# Editing a minibinder against a MazG domain protein

The target was a bacterial NTP pyrophosphohydrolase MazG putative catalytic core domain-containing protein.

Target sequence: MTTTTVPDILTGTHQFMTACGQLPGLGWGDPTTRNLRRELLAEEVNEYLDADDQNDLVEVVDGLLDIVVVAHGSRLAYGRDDTTFLIGIAQRRQWHDAEARRRFRLAIEQSADAYFEAEDRGLLDDALIHLANLVQYAANALDGLVGEDVARACAGEVTRSNLSKIVDGKVLRRADGKIMKPEGFTRPDIAGVLTAAGMV

Starting minibinder sequence: MTKKEIIENREEIADKFEPIIEDIPENKEIKEQFKKIYKFLKGDDGLLEVFLNQLEVYDEETKEEVLEMIEAVKNA

Predicted starting complex, target first:
């Protein structure tokens, strides 16, 4: 039996949201969607910042990947589906100084704040740019923290885990709204990837 | 090369990236790096802004390496 290659995290996010019935969605004109997307991003950014404050690498990596998923998902919800926001061409190796880590953390914080202001002001084009910056900064920060190969493996685990919730093209929900976890579902094993790479 | 020069010459630079990318073997890591720059250059003004914002977050050495690569492609 041959397994299918796990798609990249941006493509996987699209597939997952489609299976959840979130795409095509009601878009920028729907205040319920906009409130949900704001709350999701705020939660993931705060979790990243808290993990970074505690020097918890596993939770930092998980938080950065969740920012990528949620920020790209918001772009998808608002009608922008492109992959041009993938990481730039800079040589990808682990950072050797704390200044780089601090610069990317600040960029993420500032972009999130700018996104929330754009949402409050109803400025779609600005919101989309700030979401794109968040995807790029989070992905670059991940590459800097653990290197491109390990970052790709961790992103693969998040993608595999999200797609493992899909049965017959759909993600099913219980009556209480919680996602049903089918027999094939497994959590992303970020800790395992990082342990195998000697980083935790 | 300056941000102003990249903005003013974005189409010329992108046009020169395209044939270079096509000549790079599929198994070379640098091909994907060139494709990413090309996508940002061919994108709308918002995508170009995202690319330029990204450069400012990198350390100066990394930023200069990327800018030197773009200049080398433009002058090829």
């Amino acid at each position: 039996m041959t397994t299918t290659t796990v798609p990249d995290i941006l493509t996987g996010t699209h597939q997952f949201m489609t299976a959840c019935g979130q795409l095509p969605g009601l878009g920028w004109g729907d205040p319920t969607t906009r409130n949900l997307r704001r709350e999701l991003l705020a939660e993931e950014v705060n979790e990243y910042l808290d993990a970074d404050d505690q020097n918890d690498l596993v939770e930092v990596v998980d938080g950065l990947l969740d920012i990528v998923v949620v920020a790209h998902g918001s772009r998808l919800a608002y009608g922008r589906d492109d992959t041009t926001f993938l990481i730039g061409i800079a040589q990808r190796r682990q950072w050797h100084d704390a200044e780089a880590r601090r610069r990317f953390r600040l960029a993420i914080e500032q972009s999130a704040d700018a996104y929330f202001e754009a949402e409050d002001r109803g400025l779609l084009d600005d919101a989309l740019i700030h979401l794109a910056n968040l995807v790029q900064y989070a992905a670059n920060a991940l590459d800097g923290l653990v290197g491109e190969d390990v970052a790709r493996a961790c992103a693969g685990e998040v993608t595999r885990s999200n797609l493992s919730k899909i049965v017959d093209g759909k993600v099913l929900r219980r009556a209480d709204g919680k996602i049903m976890k089918p027999e094939g579902f497994t959590r992303p094993d970020i800790a395992g990837v990082l342990t195998a790479a000697g980083m935790v | 090369m300056t941000k102003k020069e990249i903005i003013e010459n974005r189409e010329e630079i992108a046009d020169k990236f395209e044939p270079i990318i096509e000549d790079i073997p599929e198994n070379k890591e640098i091909k994907e790096q060139f494709k990413k720059i090309y996508k940002f250059l061919k994108g709308d003004d918002g995508l170009l802004e995202v690319f330029l914002n990204q450069l400012e977050v990198y350390d100066e050495e990394t930023k200069e390496e990327v800018l030197e690569m773009i200049e080398a492609v433009k002058n090829a």

All structures and binding effects here were computed rather than measured, so treat them as a model's informed guesses.

## Glu29Tyr

What Glu29Tyr produced was essentially unaltered predicted binding. The glutamate, in binder helix 2, had no steady partner, whereas tyrosine lay against target Arg92. Elsewhere, binder Gln54 gained a hydrogen bond to target Gln136, and binder Thr62 left target Ala90. These shifts may have offset each other, and the starting sequence remained the working design.

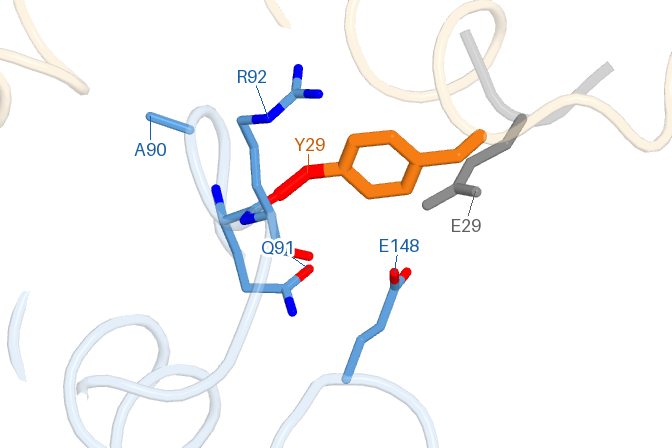
Glu29Tyr, with the old side chain gray, the new one orange, and target Ala90, Gln91, Arg92 and Glu148 blue. These views use one predicted model apiece and draw its polar contacts as dashes; only those that persist from model to model count as bonds in the text.

## Val50Met

Modeling suggested that, upon Val50Met, the binder lost affinity. Valine in helix 3 had rested against target Ala132 and Gln136, while the mutant could not be placed reliably. Methionine may be too long to fit against that target helix.

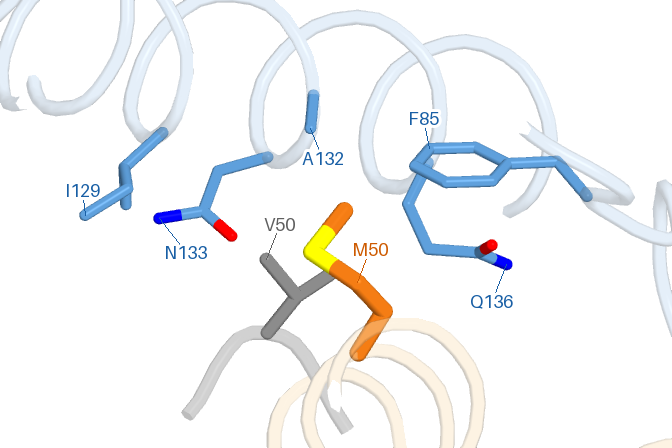
Val50Met beside target Ile129, Ala132, Asn133 and Gln136.

## Glu29Ile

For this binder, Glu29Ile was predicted to be binding-neutral. Isoleucine only grazed target Gln91, and binder Gln54 again gained a hydrogen bond to target Gln136. Since charged, aromatic and branched side chains fared alike, this one probably mattered little. Glutamate stayed.

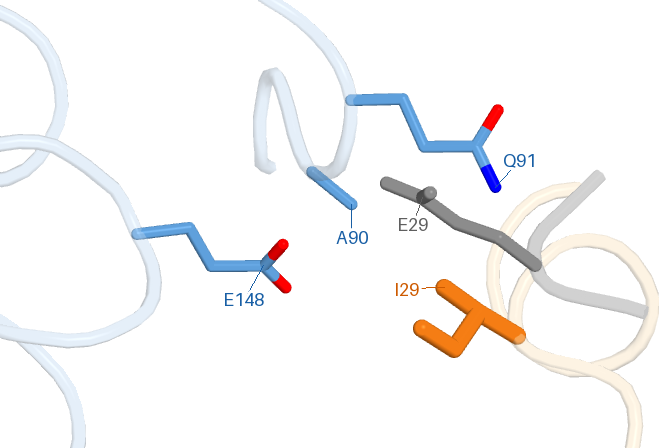
Glu29Ile with target Ala90, Gln91 and Glu148.

## Phe40Met/Leu47Asn

Phe40Met/Leu47Asn was likely a setback. Binder Phe40 in helix 2 and Leu47 in helix 3 had both leaned on target Phe85, with the leucine also reaching target Thr84. The mutant's placement was uncertain. Removing a ring and adding a polar amide plausibly weakened this hydrophobic cluster, though neither edit could be blamed separately.

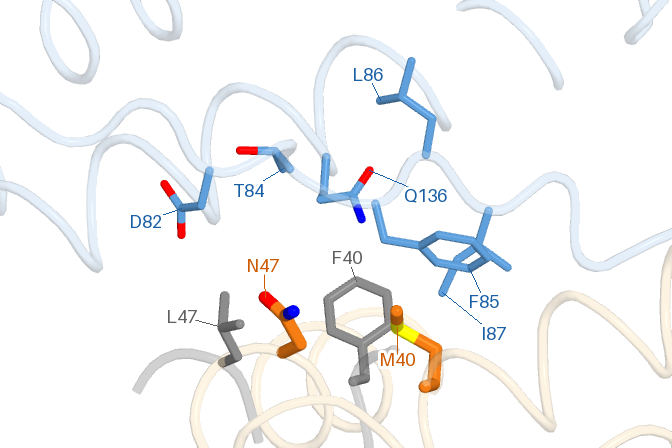
Phe40Met/Leu47Asn near target Thr84, Phe85, Leu86 and Gln136.

## Val57Phe

The Val57Phe mutant was computed to bind less tightly than the working design. Valine, at the end of helix 3, had nestled among target Arg103, Phe104, Ala107 and Tyr137, its backbone hydrogen-bonded to that arginine. No dependable arrangement emerged with phenylalanine, perhaps because the site suits a compact side chain.

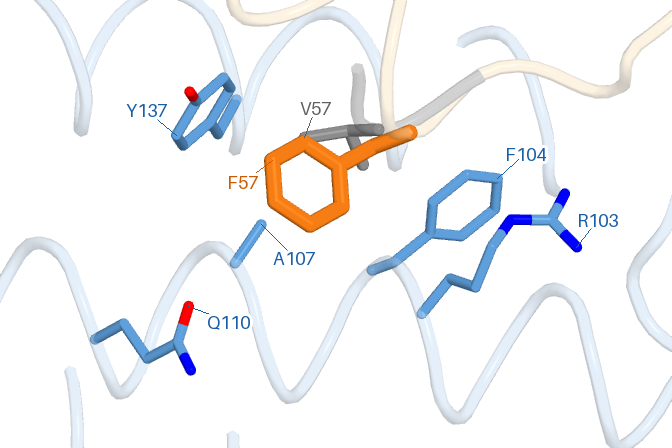
Val57Phe among target Arg103, Phe104, Ala107 and Tyr137.

## Ile37Val/Phe40Leu

Judging by the prediction, Ile37Val/Phe40Leu may well have loosened binding. In helix 2, Ile37 had just brushed target Ile89, and Phe40 had met target Phe85. Both replacements were smaller hydrophobes and might have left a gap, but the modeled complex was too uncertain to show that.

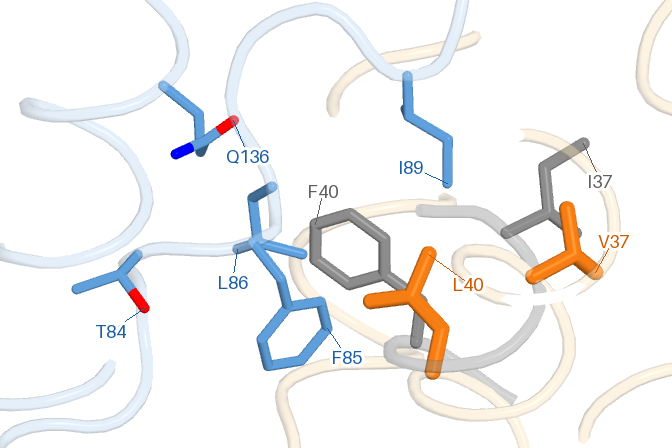
Ile37Val/Phe40Leu with target Thr84, Phe85, Leu86 and Ile89.

## Glu32Asp

What Glu32Asp yielded was about the same predicted binding, and it was not kept. Neither acid engaged the target steadily from this helix 2 position, which may be why chain length made little difference. Binder Thr62 lost touch with target Ala90 at no apparent cost.

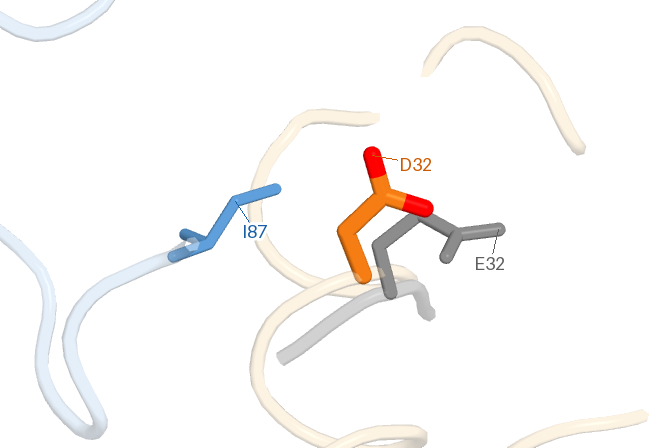
Glu32Asp with target Ile87.

## Leu52Phe

Modeling suggested that, upon Leu52Phe, the binder gained a great deal of affinity, and this mutant became the working design. Neither leucine nor phenylalanine at this helix 3 position held a contact with the target. Elsewhere, binder Lys36 picked up target Leu86 and binder Val50 picked up target Asn133, while the backbone of binder Val57 lost its hydrogen bond to target Arg103.

Those shifts hardly explained so large a gain. One possibility is that the bigger ring improved packing between the binder's own helices and steadied the binding face.

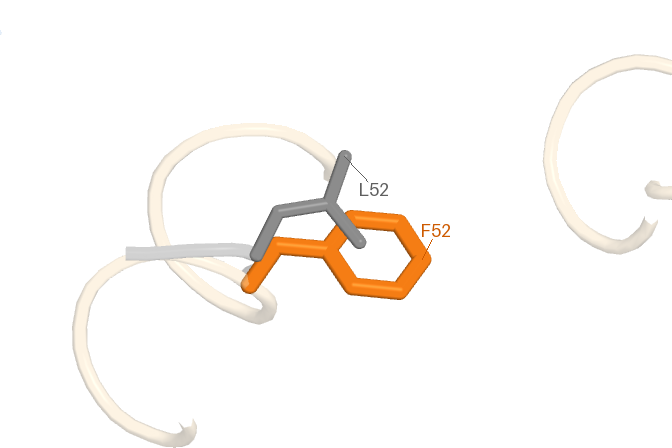
Leu52Phe, with no target residue near enough to draw.

## Phe40His

For this binder, Phe40His was predicted to hinder binding. In the working design, Phe40 now sat against target Leu86 and Gln136, whereas histidine only skimmed target Ile87 and Gln136. Binder Lys36 gained contact with target Ile87, but binder Val50 came away from target Ala132 and Asn133, and binder Tyr58 lost its hydrogen bond to target Asn140. The smaller, more polar ring was probably a poor partner for the target's leucine.

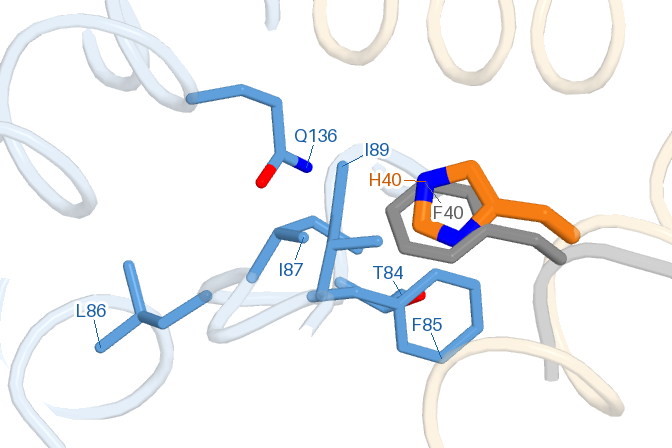
Phe40His near target Phe85, Leu86, Ile87 and Gln136.

## Gln54Asn/Glu65Gln

Gln54Asn/Glu65Gln was likely a step backward. Gln54 in helix 3 had hydrogen-bonded to target Gln136 and Asn140. The shorter asparagine kept the Asn140 bond and the packing against target Gln136 and Tyr137, but lost the Gln136 bond. In helix 4, position 65 gave up a faint contact with target Arg92.

Binder Asn53 and Val57 gained backbone hydrogen bonds, while binder Lys36 and Phe40 lost some packing. Reduced reach at position 54 was a plausible cause, but that edit was never tried alone.

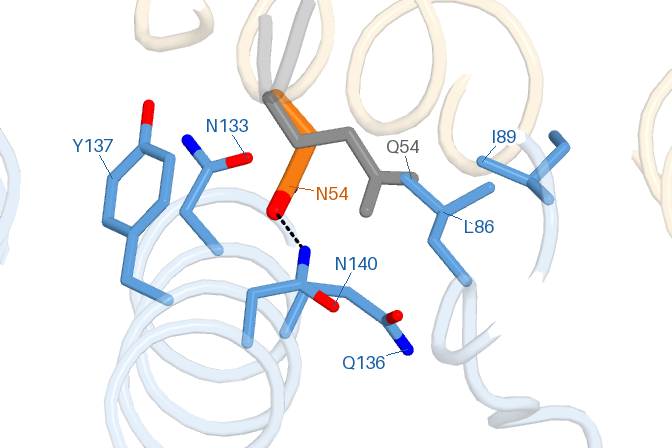
Gln54Asn facing target Asn133, Gln136, Tyr137 and Asn140.

## Asp44Pro/Tyr58Trp

The Asp44Pro/Tyr58Trp mutant was expected to bind less tightly than the working design. Both positions lay in binder loops. Proline removed the salt bridge to target Arg80 and made only glancing contact with target Asp82. Tryptophan kept tyrosine's packing against target Ala90, Phe104 and Asn140 and added target Trp95, but lacked its hydrogen bonds to target Arg103 and Asn140. Lost polar contacts or a stiffened loop may have outweighed the extra aromatic surface.

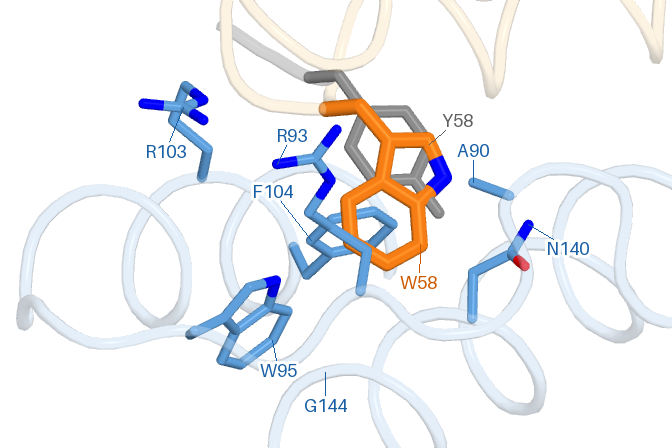
Tyr58Trp among target Ala90, Trp95, Phe104 and Asn140.

## Gln33Trp/Thr62Met

Taken as a pair, Gln33Trp/Thr62Met may well have weakened binding greatly, according to the prediction. Gln33 in helix 2 had hydrogen-bonded to the backbone of target Ile89, and tryptophan instead lay on target Gln91. Thr62 in helix 4 had contacted target Ala90, while methionine scarcely reached target Arg93. Binder Phe40 and Tyr58 also lost some packing. The added bulk perhaps fitted this target loop badly, though either edit could have been responsible.

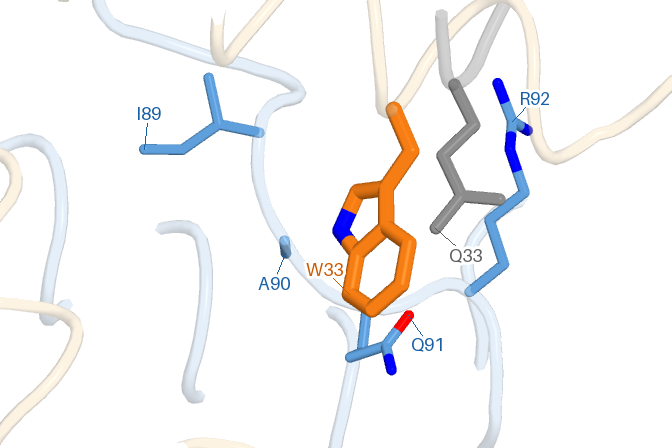
Gln33Trp beside target Ile89, Ala90, Gln91 and Arg92.

## Val57Tyr

What Val57Tyr produced was far weaker predicted binding. Tyrosine still touched target Phe104, Ala107 and Tyr137, but traded packing against target Arg103 for a backbone hydrogen bond. Binder Asn53 left target Asn133, and binder Phe40 exchanged target Gln136 for Phe85. Together with Val57Phe, this suggested that an aromatic ring was too big here.

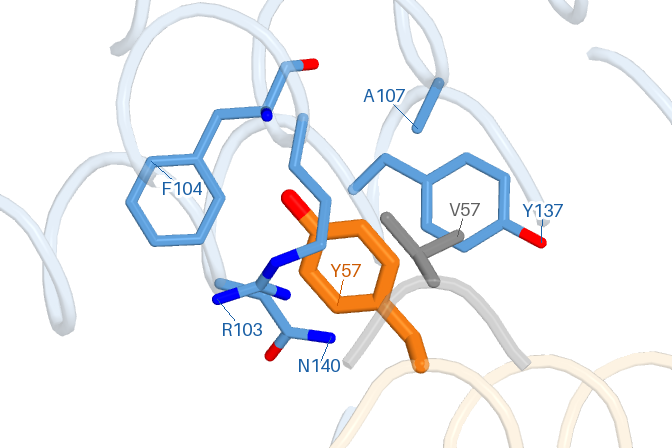
Val57Tyr among target Arg103, Phe104, Ala107 and Tyr137.

## Ile30Phe

Modeling suggested that the binder gained affinity upon Ile30Phe, which joined Leu52Phe in the working design. Neither side chain at this helix 2 position had a steady target partner, and no contacts changed elsewhere, so the interface offered no explanation. Better internal packing was again a possibility.

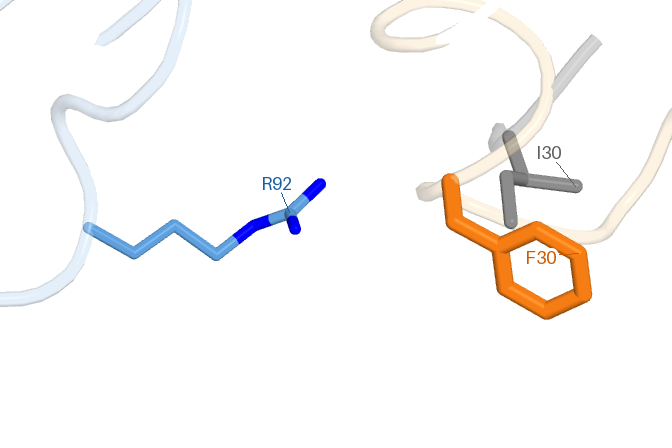
Ile30Phe with target Arg92.

## Phe40His on the Ile30Phe/Leu52Phe background

In this binder, Phe40His was predicted to hinder binding severely. Histidine formed a hydrogen bond to target Gln136 but lacked phenylalanine's packing against that residue and target Leu86. A polar contact apparently could not replace the larger nonpolar ring.

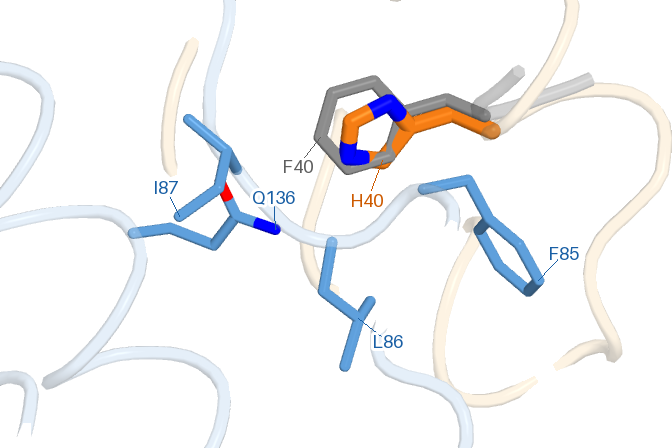
Phe40His with target Phe85, Leu86, Ile87 and Gln136.

## Asp44Ser/Gly46Val

Asp44Ser/Gly46Val was likely an improvement, and both edits were kept. Binder Asp44 had formed a salt bridge with target Arg80 but also sat near the negative charge of target Asp82, which neutral serine merely brushed. In helix 3, Gly46 had grazed target Ile129, and valine extended that light contact to target Arg75, Thr83 and Ala132. Binder Gln33 and Leu47 gained packing against target Gln91 and Thr84, respectively.

Relieved repulsion, a better-filled gap or both may have helped, since the edits were not separated.

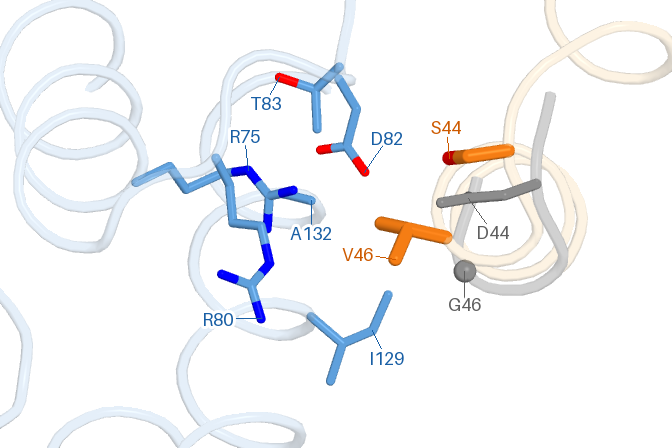
Asp44Ser/Gly46Val near target Arg75, Arg80, Asp82, Thr83, Ile129 and Ala132.

## What this target wants from a binder

The best design carried Ile30Phe/Asp44Ser/Gly46Val/Leu52Phe. It was predicted to bind far better than the start, with a confidently modeled interface.

Final sequence: MTKKEIIENREEIADKFEPIIEDIPENKEFKEQFKKIYKFLKGSDVLLEVFFNQLEVYDEETKEEVLEMIEAVKNA

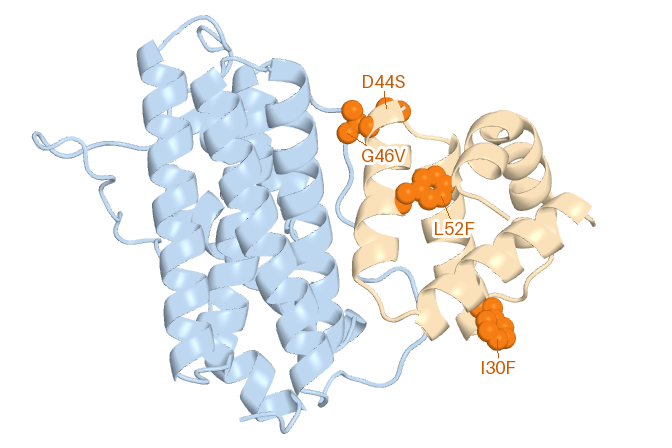
The whole final complex, with the target pale blue, the binder pale orange and side chains that differ from the start as orange spheres.

The predictions favored a large nonpolar ring at binder position 40, which ended up against target Thr84, Leu86, Ile89 and Gln136, with binder Leu47 alongside on target Thr83 and Thr84. They favored compact valines at binder positions 50 and 57, the first against target Ala132 and Gln136, the second among target Arg103, Phe104, Ala107 and Tyr137.

The favored design also kept binder Gln54, long enough to bond with target Gln136 and Asn140, and binder Tyr58 against target Phe104. Binder Gln33 and Lys36 hydrogen-bonded to the backbone of the target loop from Ile87 to Ile89. None of these binder residues was edited alone, so their roles were less certain.

Predicted gains came from phenylalanines at binder positions 30 and 52, neither in steady contact with the target, and from neutral Ser44 paired with Val46. The predictions argued against aromatics at binder position 57, methionine at 50, smaller or more polar residues at 40, and added bulk at 33 and 62 together.